# Shaping a minibinder for a group II intron maturase domain

The target is a group II intron maturase-specific domain-containing protein from Spirobacillus cienkowskii, possibly just one domain of it: MSKKSAFNIREVIRHWKLKHWTQSDIREIAEKLNPVISGWLNYYCAHYGSKALQIIAKAVNSHLIKWAKRKFKKNRDSYNKSCEMIKRLHQQYPNLFIHWARCKTIIYNG

The starting binder has 79 residues: DEYERLLVRLFRELDEEEQQPFLDFAERTRRNLAPFASFDSGEQFAQFFFALLVNAAEEVLERRRRRRRRKKKKKKKKH

Predicted structure:
């Protein structure tokens, strides 16, 4: 998966503006995102394998973390608390998102 | 508009075997992105949609160029 394709996928995700979806719960978000994530993984993983999975999974999860930070008062001042919430949800509901089901451990470089 | 014309040229450069998987990807991408309320206008949606497809097509062509370079290296090593 090229750097340019990864950049454009990240830009599409950024324009979703998930952090503003504070009226939605995580199940509603998964219903809207899973068809898109599935399409991306099916196409790019057929050609690029696990590298594409990590790139896409990290990008979607980083925005889910921003959403959790804004939605929940206990997380509002801490990205790390939001990140731990998303990791816990992934463990508790491993099939909620397509990228969660396909990737048990998502690697964050930050 | 600019990305749309570029996409048509890139699509025509794809081999027949590459064209149908690309069309399937494009159709799924269009269908799956259309419901998102985060796009402010049809023009903004079209720009991001076509840019995504342009890069996907360029990626297929770049992979083909890499395979052709590898074949040339193998032939030169035999000489």
């Amino acid at each position: 998966m090229s750097k340019k394709s990864a950049f454009n996928i990240r830009e599409v995700i950024r324009h979703w503006k998930l952090k503003h979806w504070t009226q939605s719960d995580i199940r509603e978000i998964a219903e809207k995102l899973n068809p898109v994530i599935s399409g991306w993984l099916n196409y790019y993983c057929a050609h690029y394998g696990s590298k594409a999975l990590q790139i896409i999974a990290k990008a979607v999860n980083s925005h889910l973390i921003k959403w959790a930070k804004r939605k929940f008062k206990k997380n509002r001042d801490s990205y790390n608390k939001s990140c731990e919430m998303i990791k816990r949800l992934h463990q508790q509901y491993p099939n909620l998102f397509i990228h969660w089901a396909r990737c048990k451990t998502i690697i964050y470089n930050g | 508009d600019e990305y749309e014309r570029l996409l048509v040229r890139l699509f025509r450069e794809l081999d027949e075997e590459e064209q149908q998987p690309f069309l399937d990807f494009a159709e799924r991408t269009r269908r799956n992105l259309a419901p998102f309320a985060s796009f402010d206008s049809g023009e903004q949606f079209a720009q991001f949609f076509f840019a995504l497809l342009v890069n996907a097509a360029e990626e297929v062509l770049e992979r083909r160029r890499r395979r052709r370079r590898r074949k040339k290296k193998k032939k030169k090593k035999k000489h």

The target site is mostly helical. It includes aromatic residues (W16, W40, Y43, Y44, Y48), aliphatic ones (I9, V12, V36) and polar ones (S2, S5, H15, H47). Every structure and outcome here is a computed prediction, unconfirmed by experiment.

All substitutions are in the binder. Each variant is built on, and compared with, the best design so far, called the reference. The first reference is the starting binder, which has no reliable predicted placement on the target.

## 1. What does N32S+F48Y do?

Binder N32 sits in helix 2 and F48 in helix 3, neither with known contacts. The variant ranks lower. It too lacks a dependable pose, so contacts cannot explain the drop.

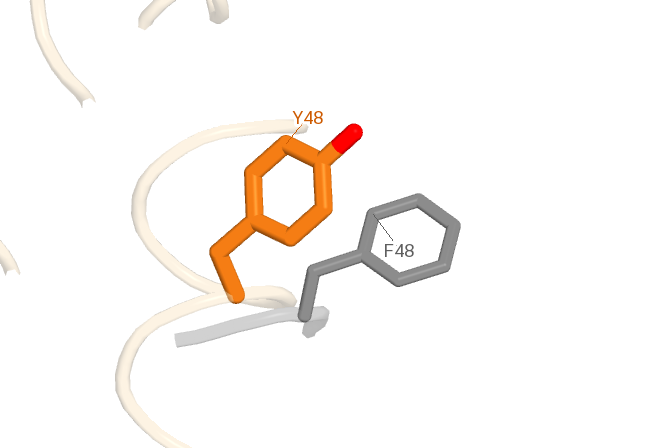
F48Y, with the old binder laid onto the new pose and no target residue near enough to draw; close-ups show old side chains gray, new ones orange and target residues blue. In every panel, a dashed line is a polar contact in that particular model; a bond that most other predictions lack is treated as absent in the text.

## 2. How does F25M+S38D+E58R fare?

These substitutions fall in helix 2, a loop and helix 3, respectively, with no established target partners. The modelled interface deteriorates. Placement stays uncertain, leaving the cause open.

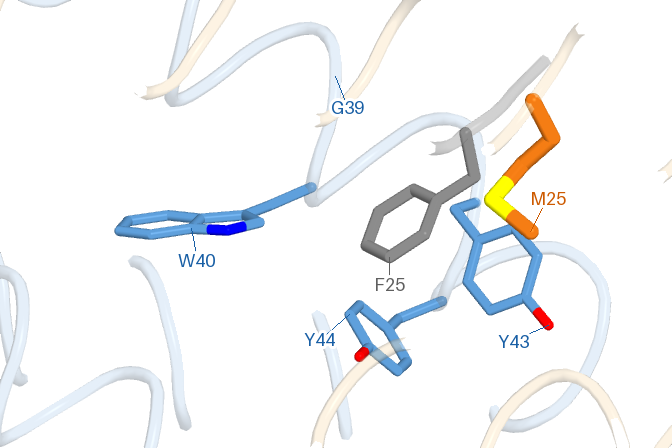
F25M with target G39, W40, Y43 and Y44.

## 3. What comes of F25W+N55A+E59V?

Binder F25 gets a larger ring, while N55 and E59 in helix 3 become nonpolar; their original contacts are unknown. This variant ranks below the reference. Again, no trustworthy pose offers an explanation.

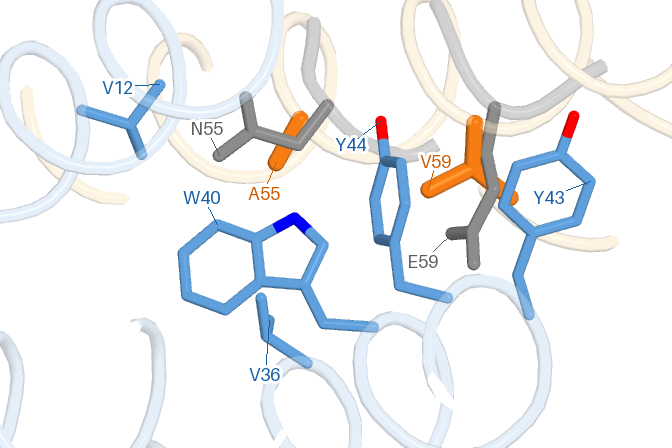
E59V and N55A, with the old binder laid onto the new pose, beside target V12, V36, W40, Y43 and Y44.

## 4. What happens with N32S+L52F?

Binder N32 shrinks and L52, in helix 3, becomes aromatic; neither has a defined contact beforehand. The modelled interface improves greatly, and this becomes the reference.

The binder now has a credible pose. Its S32 hydrogen-bonds to target W16 and lies against W16 and V36, while its F52 rests on target N8, I9 and V12. A broad ring plausibly covers that largely nonpolar patch well, and serine may suit the space beside the tryptophan. N32S did not rescue variant 1, but L52F is never tested alone, so the pair shares the credit.

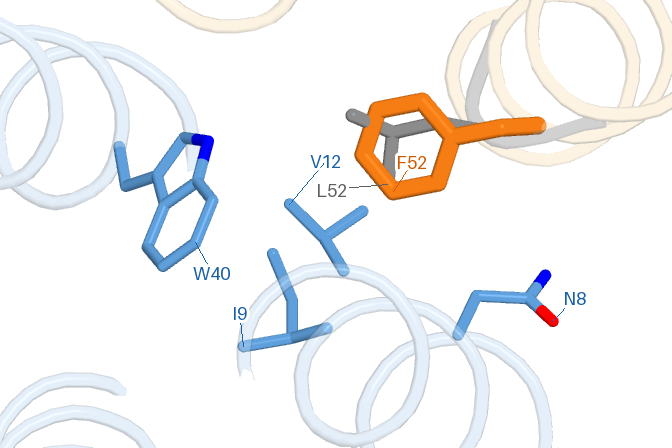
L52F with target N8, I9, V12 and W40.

## 5. What follows from F22I+F25M+F39Q?

In helix 2, binder F22 touches target Y43, and F25 touches W40, Y43 and Y44. The binder's loop residue F39 leans on target H15. The variant ranks far lower.

Binder I22 and M25 keep the old partners, with M25 adding target G39, but Q39 makes no lasting contact. Binder S38 and F48 also lose their hydrogen bond and packing, respectively, with target H15. New contacts form elsewhere, yet the weakened hold around H15 is a likely cost.

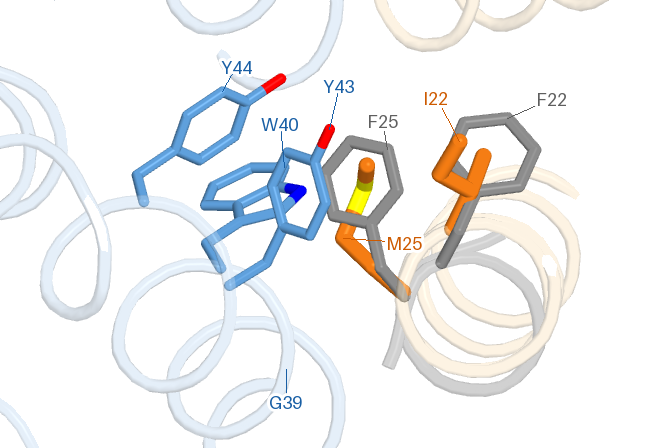
F25M and F22I with target G39, W40, Y43 and Y44.

## 6. Where does E18D+F25M+S38D rank?

Binder E18, in helix 2, only grazes target H47. Binder F25 lies on target W40, Y43 and Y44, and binder S38 hydrogen-bonds to the side chain and backbone of target H15. The variant ranks higher and takes over as the reference.

Binder D18 now hydrogen-bonds to target H47, perhaps because the shorter acid is better positioned. Flexible M25 keeps target W40 and Y43 and trades Y44 for G39, while D38 merely brushes H15. Binder F36 also reaches target K32, and R64 reaches H47. The gain belongs to the combination.

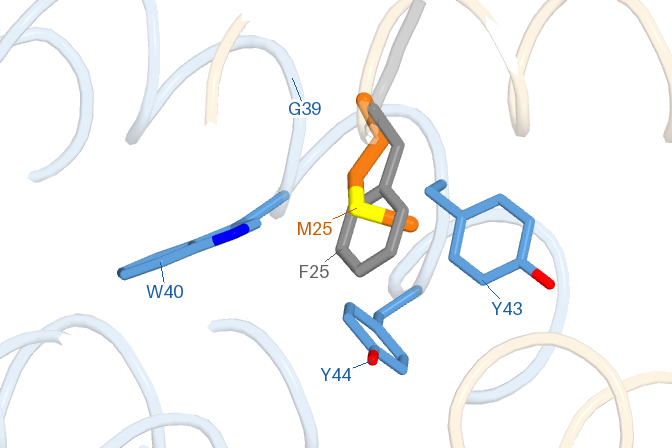
F25M with target G39, W40, Y43 and Y44.

## 7. How does D18N+F36L+F52N compare?

Binder D18 bonds to target H47, F36 in helix 2 contacts target W16, W21 and K32, and F52 covers target N8, I9 and V12. The modelled interface deteriorates sharply, and the pose becomes unreliable. Small, polar asparagine seems a poor cover for target I9 and V12, though the other substitutions may contribute.

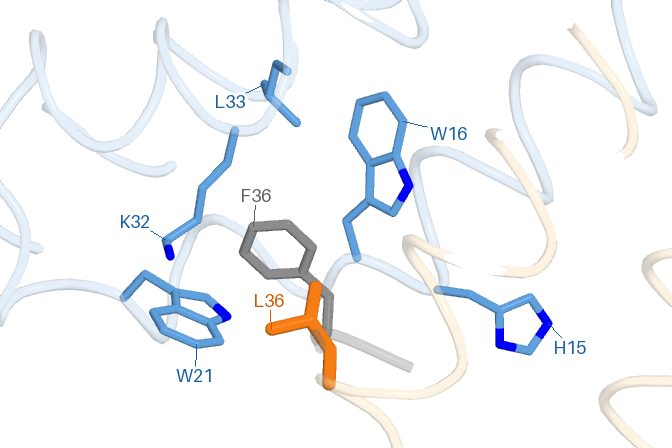
F36L, with the variant laid onto the earlier pose, beside target H15, W16, W21, K32 and L33.

## 8. What is the effect of D15S+P21A+F36M?

The binder's loop residue D15 has no stable partner, its P21 in helix 2 skims target Y43, and its F36 touches target W16, W21 and K32. The result ranks much lower.

Binder M36 keeps only target W16, while S15 and A21 behave like their predecessors. Binder T29 loses target V12, and R64 loses H47. Contacts alone do not identify the cause; replacing a proline or a loop aspartate could alter the binder's own shape.

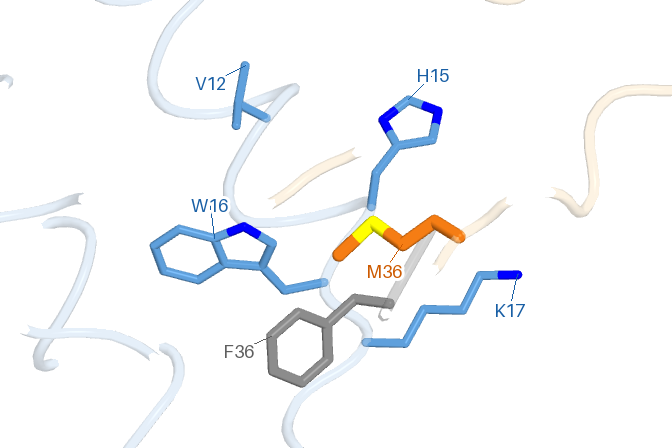
F36M, with the old binder laid onto the new pose, beside target V12, H15, W16 and K17.

## 9. What does F36M+R67E bring?

Binder F36 sits against target W16, W21 and K32, while R67 in helix 3 has no regular contact. The ranking is essentially unchanged, and the reference stays.

Binder M36 retains both target tryptophans, and E67 just grazes target H47. Methionine appears to be an adequate nonpolar substitute, which suggests that variant 8 suffered from its other substitutions or their combination.

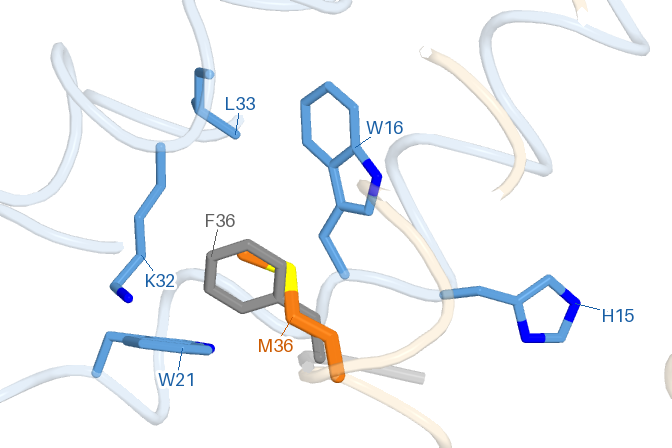
F36M with target H15, W16, W21, K32 and L33.

## 10. How does the interface respond to F36M+E59D+R63A?

Binder F36 has the same three partners. In helix 3, E59 hydrogen-bonds to target S2, S5 and Y48, and R63 bonds to the backbone of target H47 and lies on Y48. The modelled interface holds roughly level.

Binder D59 preserves the hydrogen bonds and adds a backbone one with target Y48, so either acid apparently serves these hydroxyl groups. M36 keeps only target W16, and A63 only Y48.

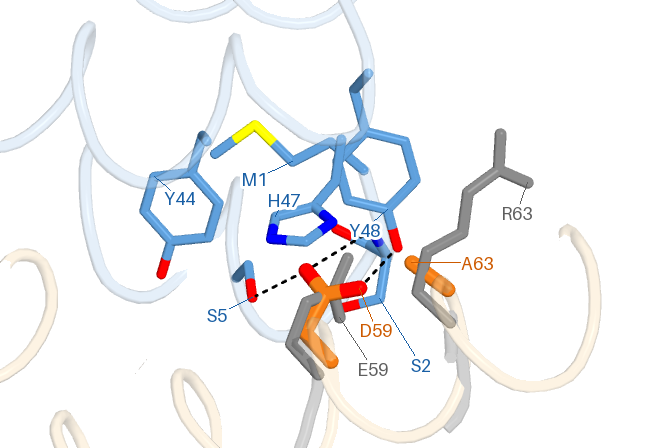
E59D and R63A with target M1, S2, S5, Y44, H47 and Y48.

## 11. What results from R63A+R69A?

Both arginines belong to binder helix 3: R63 contacts target H47 and Y48, and R69 has no consistent partner. The variant ranks about even with the reference.

Binder A63 still touches target Y48, A69 stays free, and E59 adds packing on target Y44. The lost hydrogen bond to H47 seems dispensable.

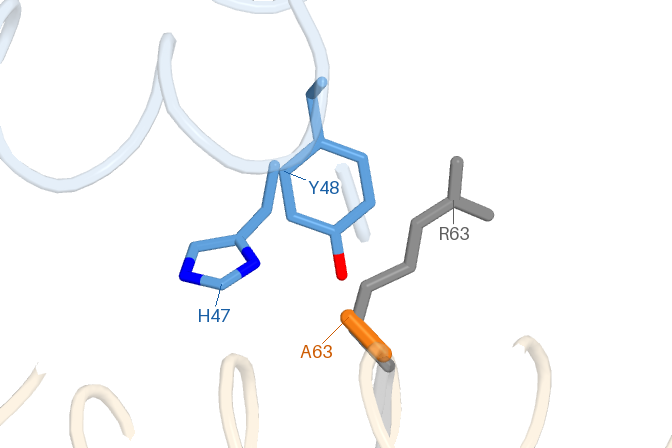
R63A with target H47 and Y48.

## 12. How does F52R+E59R turn out?

Binder F52 covers target N8, I9 and V12, and binder E59 bonds to target S2, S5 and Y48. The ranking falls far lower.

The binder adopts a different pose, in which neither arginine holds a contact. Positive charge probably suits neither the nonpolar patch nor the hydroxyl cluster near target K4, but the two effects cannot be separated.

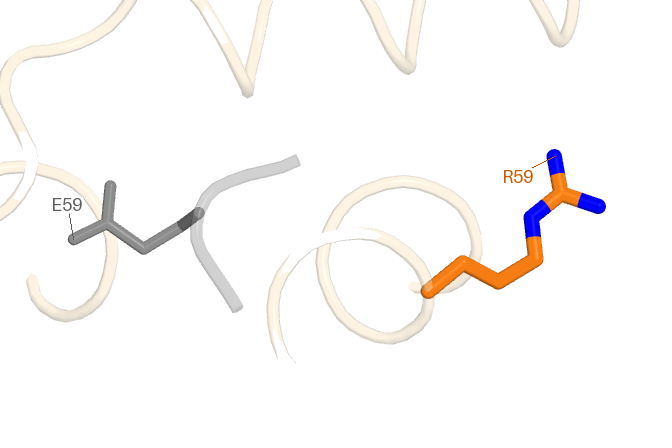
E59R, with the old binder laid onto the new pose and no target residue near enough to draw.

## 13. What happens with L6E+E59D+R67E?

Binder L6, in helix 1, and R67 have no persistent contacts, whereas E59 engages target S2, S5 and Y48. The modelled interface is much the same.

Binder D59 keeps all three partners, and the new glutamates stay off the target, which probably explains the tolerance.

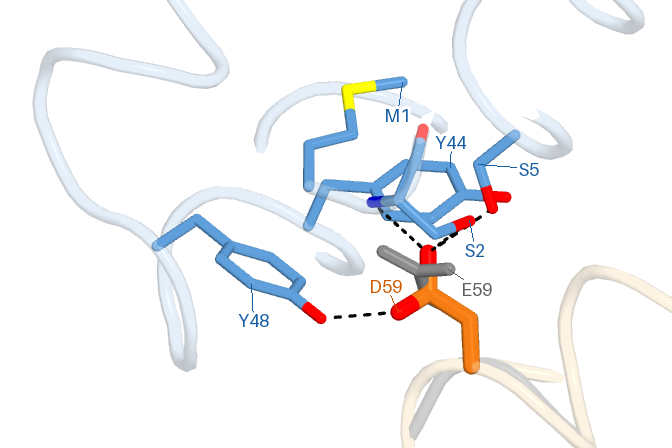
E59D with target M1, S2, S5, Y44 and Y48.

## 14. Where does F36M+R63A land?

Binder F36 contacts target W16, W21 and K32, and binder R63 contacts target H47 and Y48. The two designs rank about equally.

Binder M36 keeps the tryptophans, and A63 touches both old partners without the hydrogen bond. Binder D38 gains a salt bridge to target K17, and E59 gains contacts with target Y44 and Y48. These small gains and losses may cancel.

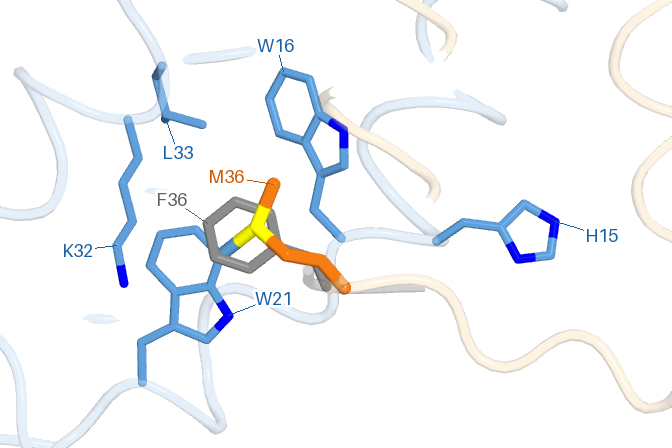
F36M with target H15, W16, W21, K32 and L33.

## 15. What comes of L33H+E59T?

Binder L33, in helix 2, rests on target V12, and E59 bonds to target S2, S5 and Y48. The modelled interface deteriorates heavily, leaving no dependable pose. Histidine brings polarity to a nonpolar contact, and threonine lacks the acid's charge and reach; either could be responsible.

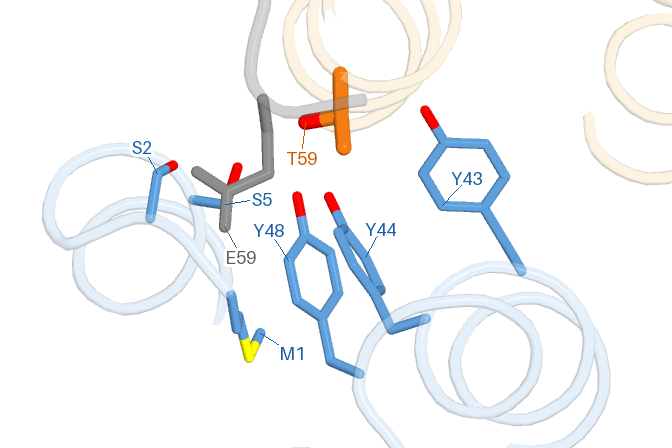
E59T with target M1, S2, S5, Y43, Y44 and Y48.

## 16. How does A56W+E59S fare?

Binder A56, in helix 3, makes a backbone hydrogen bond with target Y43, one turn from E59 and its bonds to target S2, S5 and Y48. This variant ranks far below the reference, and its placement is uncertain. Tryptophan may crowd a close approach, and serine may be unable to bridge the hydroxyl groups.

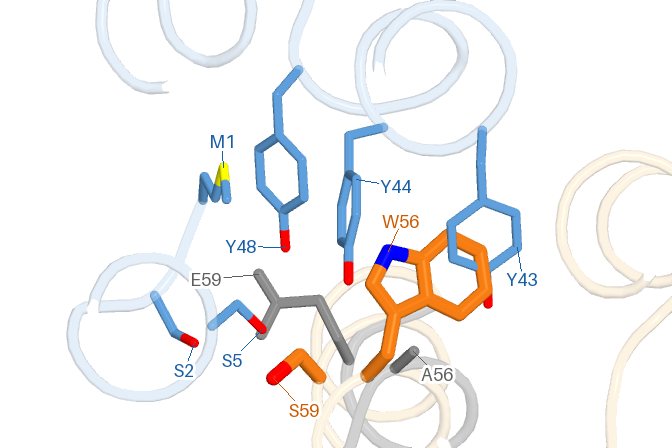
E59S and A56W, with the variant laid onto the earlier pose, beside target M1, S2, S5, Y43, Y44 and Y48.

## 17. What does A37S+E59D do?

The binder's loop residue A37 lightly touches target H15, while E59 bonds to target S2, S5 and Y48. The ranking hardly moves.

Binder D59 again preserves the network, probably through its carboxylate. S37 has no steady partner, and neighboring D38 gains a hydrogen bond to target H15 and a salt bridge to K17, with no net benefit.

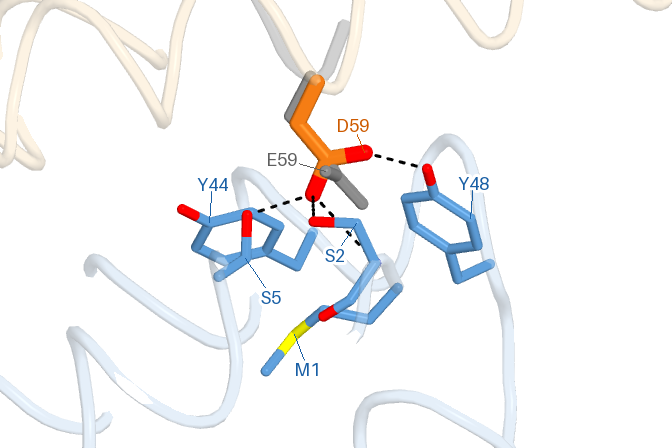
E59D with target M1, S2, S5, Y44 and Y48.

## 18. What follows from S32D+P35S?

Binder S32 bonds to target W16 and fits against W16 and V36; binder P35, also in helix 2, has no stable contact. The modelled interface deteriorates greatly, and no reliable pose remains. Burying a charge beside tryptophan and valine may be costly, and removing the proline could reshape the helix end.

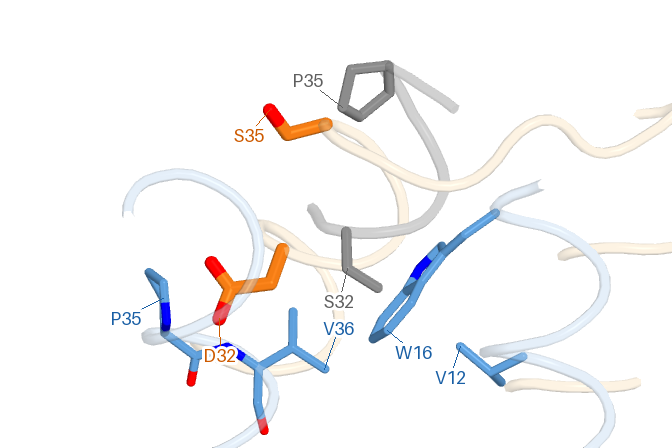
S32D and P35S with target V12, W16, P35 and V36.

## What does this target want from a binder?

The best design overall is variant 6, which carries E18D+F25M+N32S+S38D+L52F and ranks far higher than the start, with a confidently predicted interface: DEYERLLVRLFRELDEEDQQPFLDMAERTRRSLAPFADFDSGEQFAQFFFAFLVNAAEEVLERRRRRRRRKKKKKKKKH

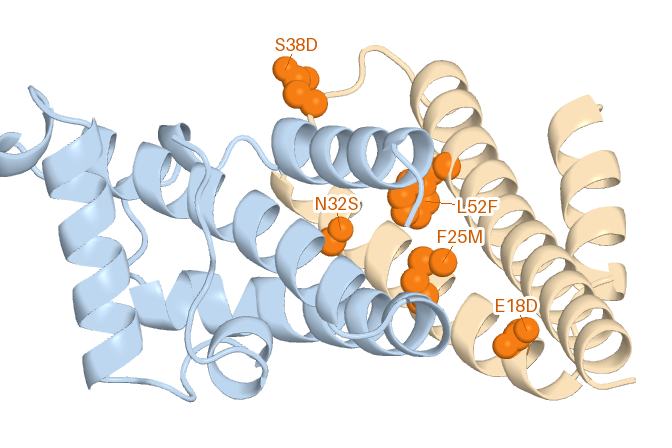
The final complex, with the target pale blue, the binder pale orange and side chains that differ from the start as orange spheres.

The predictions favor a nonpolar face built from binder helices 2 and 3 and their connecting loop. Binder F52, F48 and L33 gather around target V12, F39 and F48 meet target H15, and F22, M25 and V60 lie on target Y43. Binder position 36 accepts phenylalanine or methionine against target W16.

Among polar contacts, the predictions favor a small, neutral serine at binder 32 for target W16 and an acid of either length at binder 59 for target S2, S5 and Y48. Binder D18 bonds to target H47, T29 to W40, N55 to S5 and R28 to the backbone of P35. Binder positions 6, 37, 63, 67 and 69 tolerate the substitutions tried.

The predictions argue against polar or charged residues at binder 33, 39 and 52, charge at 32, bulk at 56 and loss of the acid at 59. Replacing binder P21 or P35 also deserves caution. Each warning comes from variants with several substitutions, so the blame on any single position remains an inference.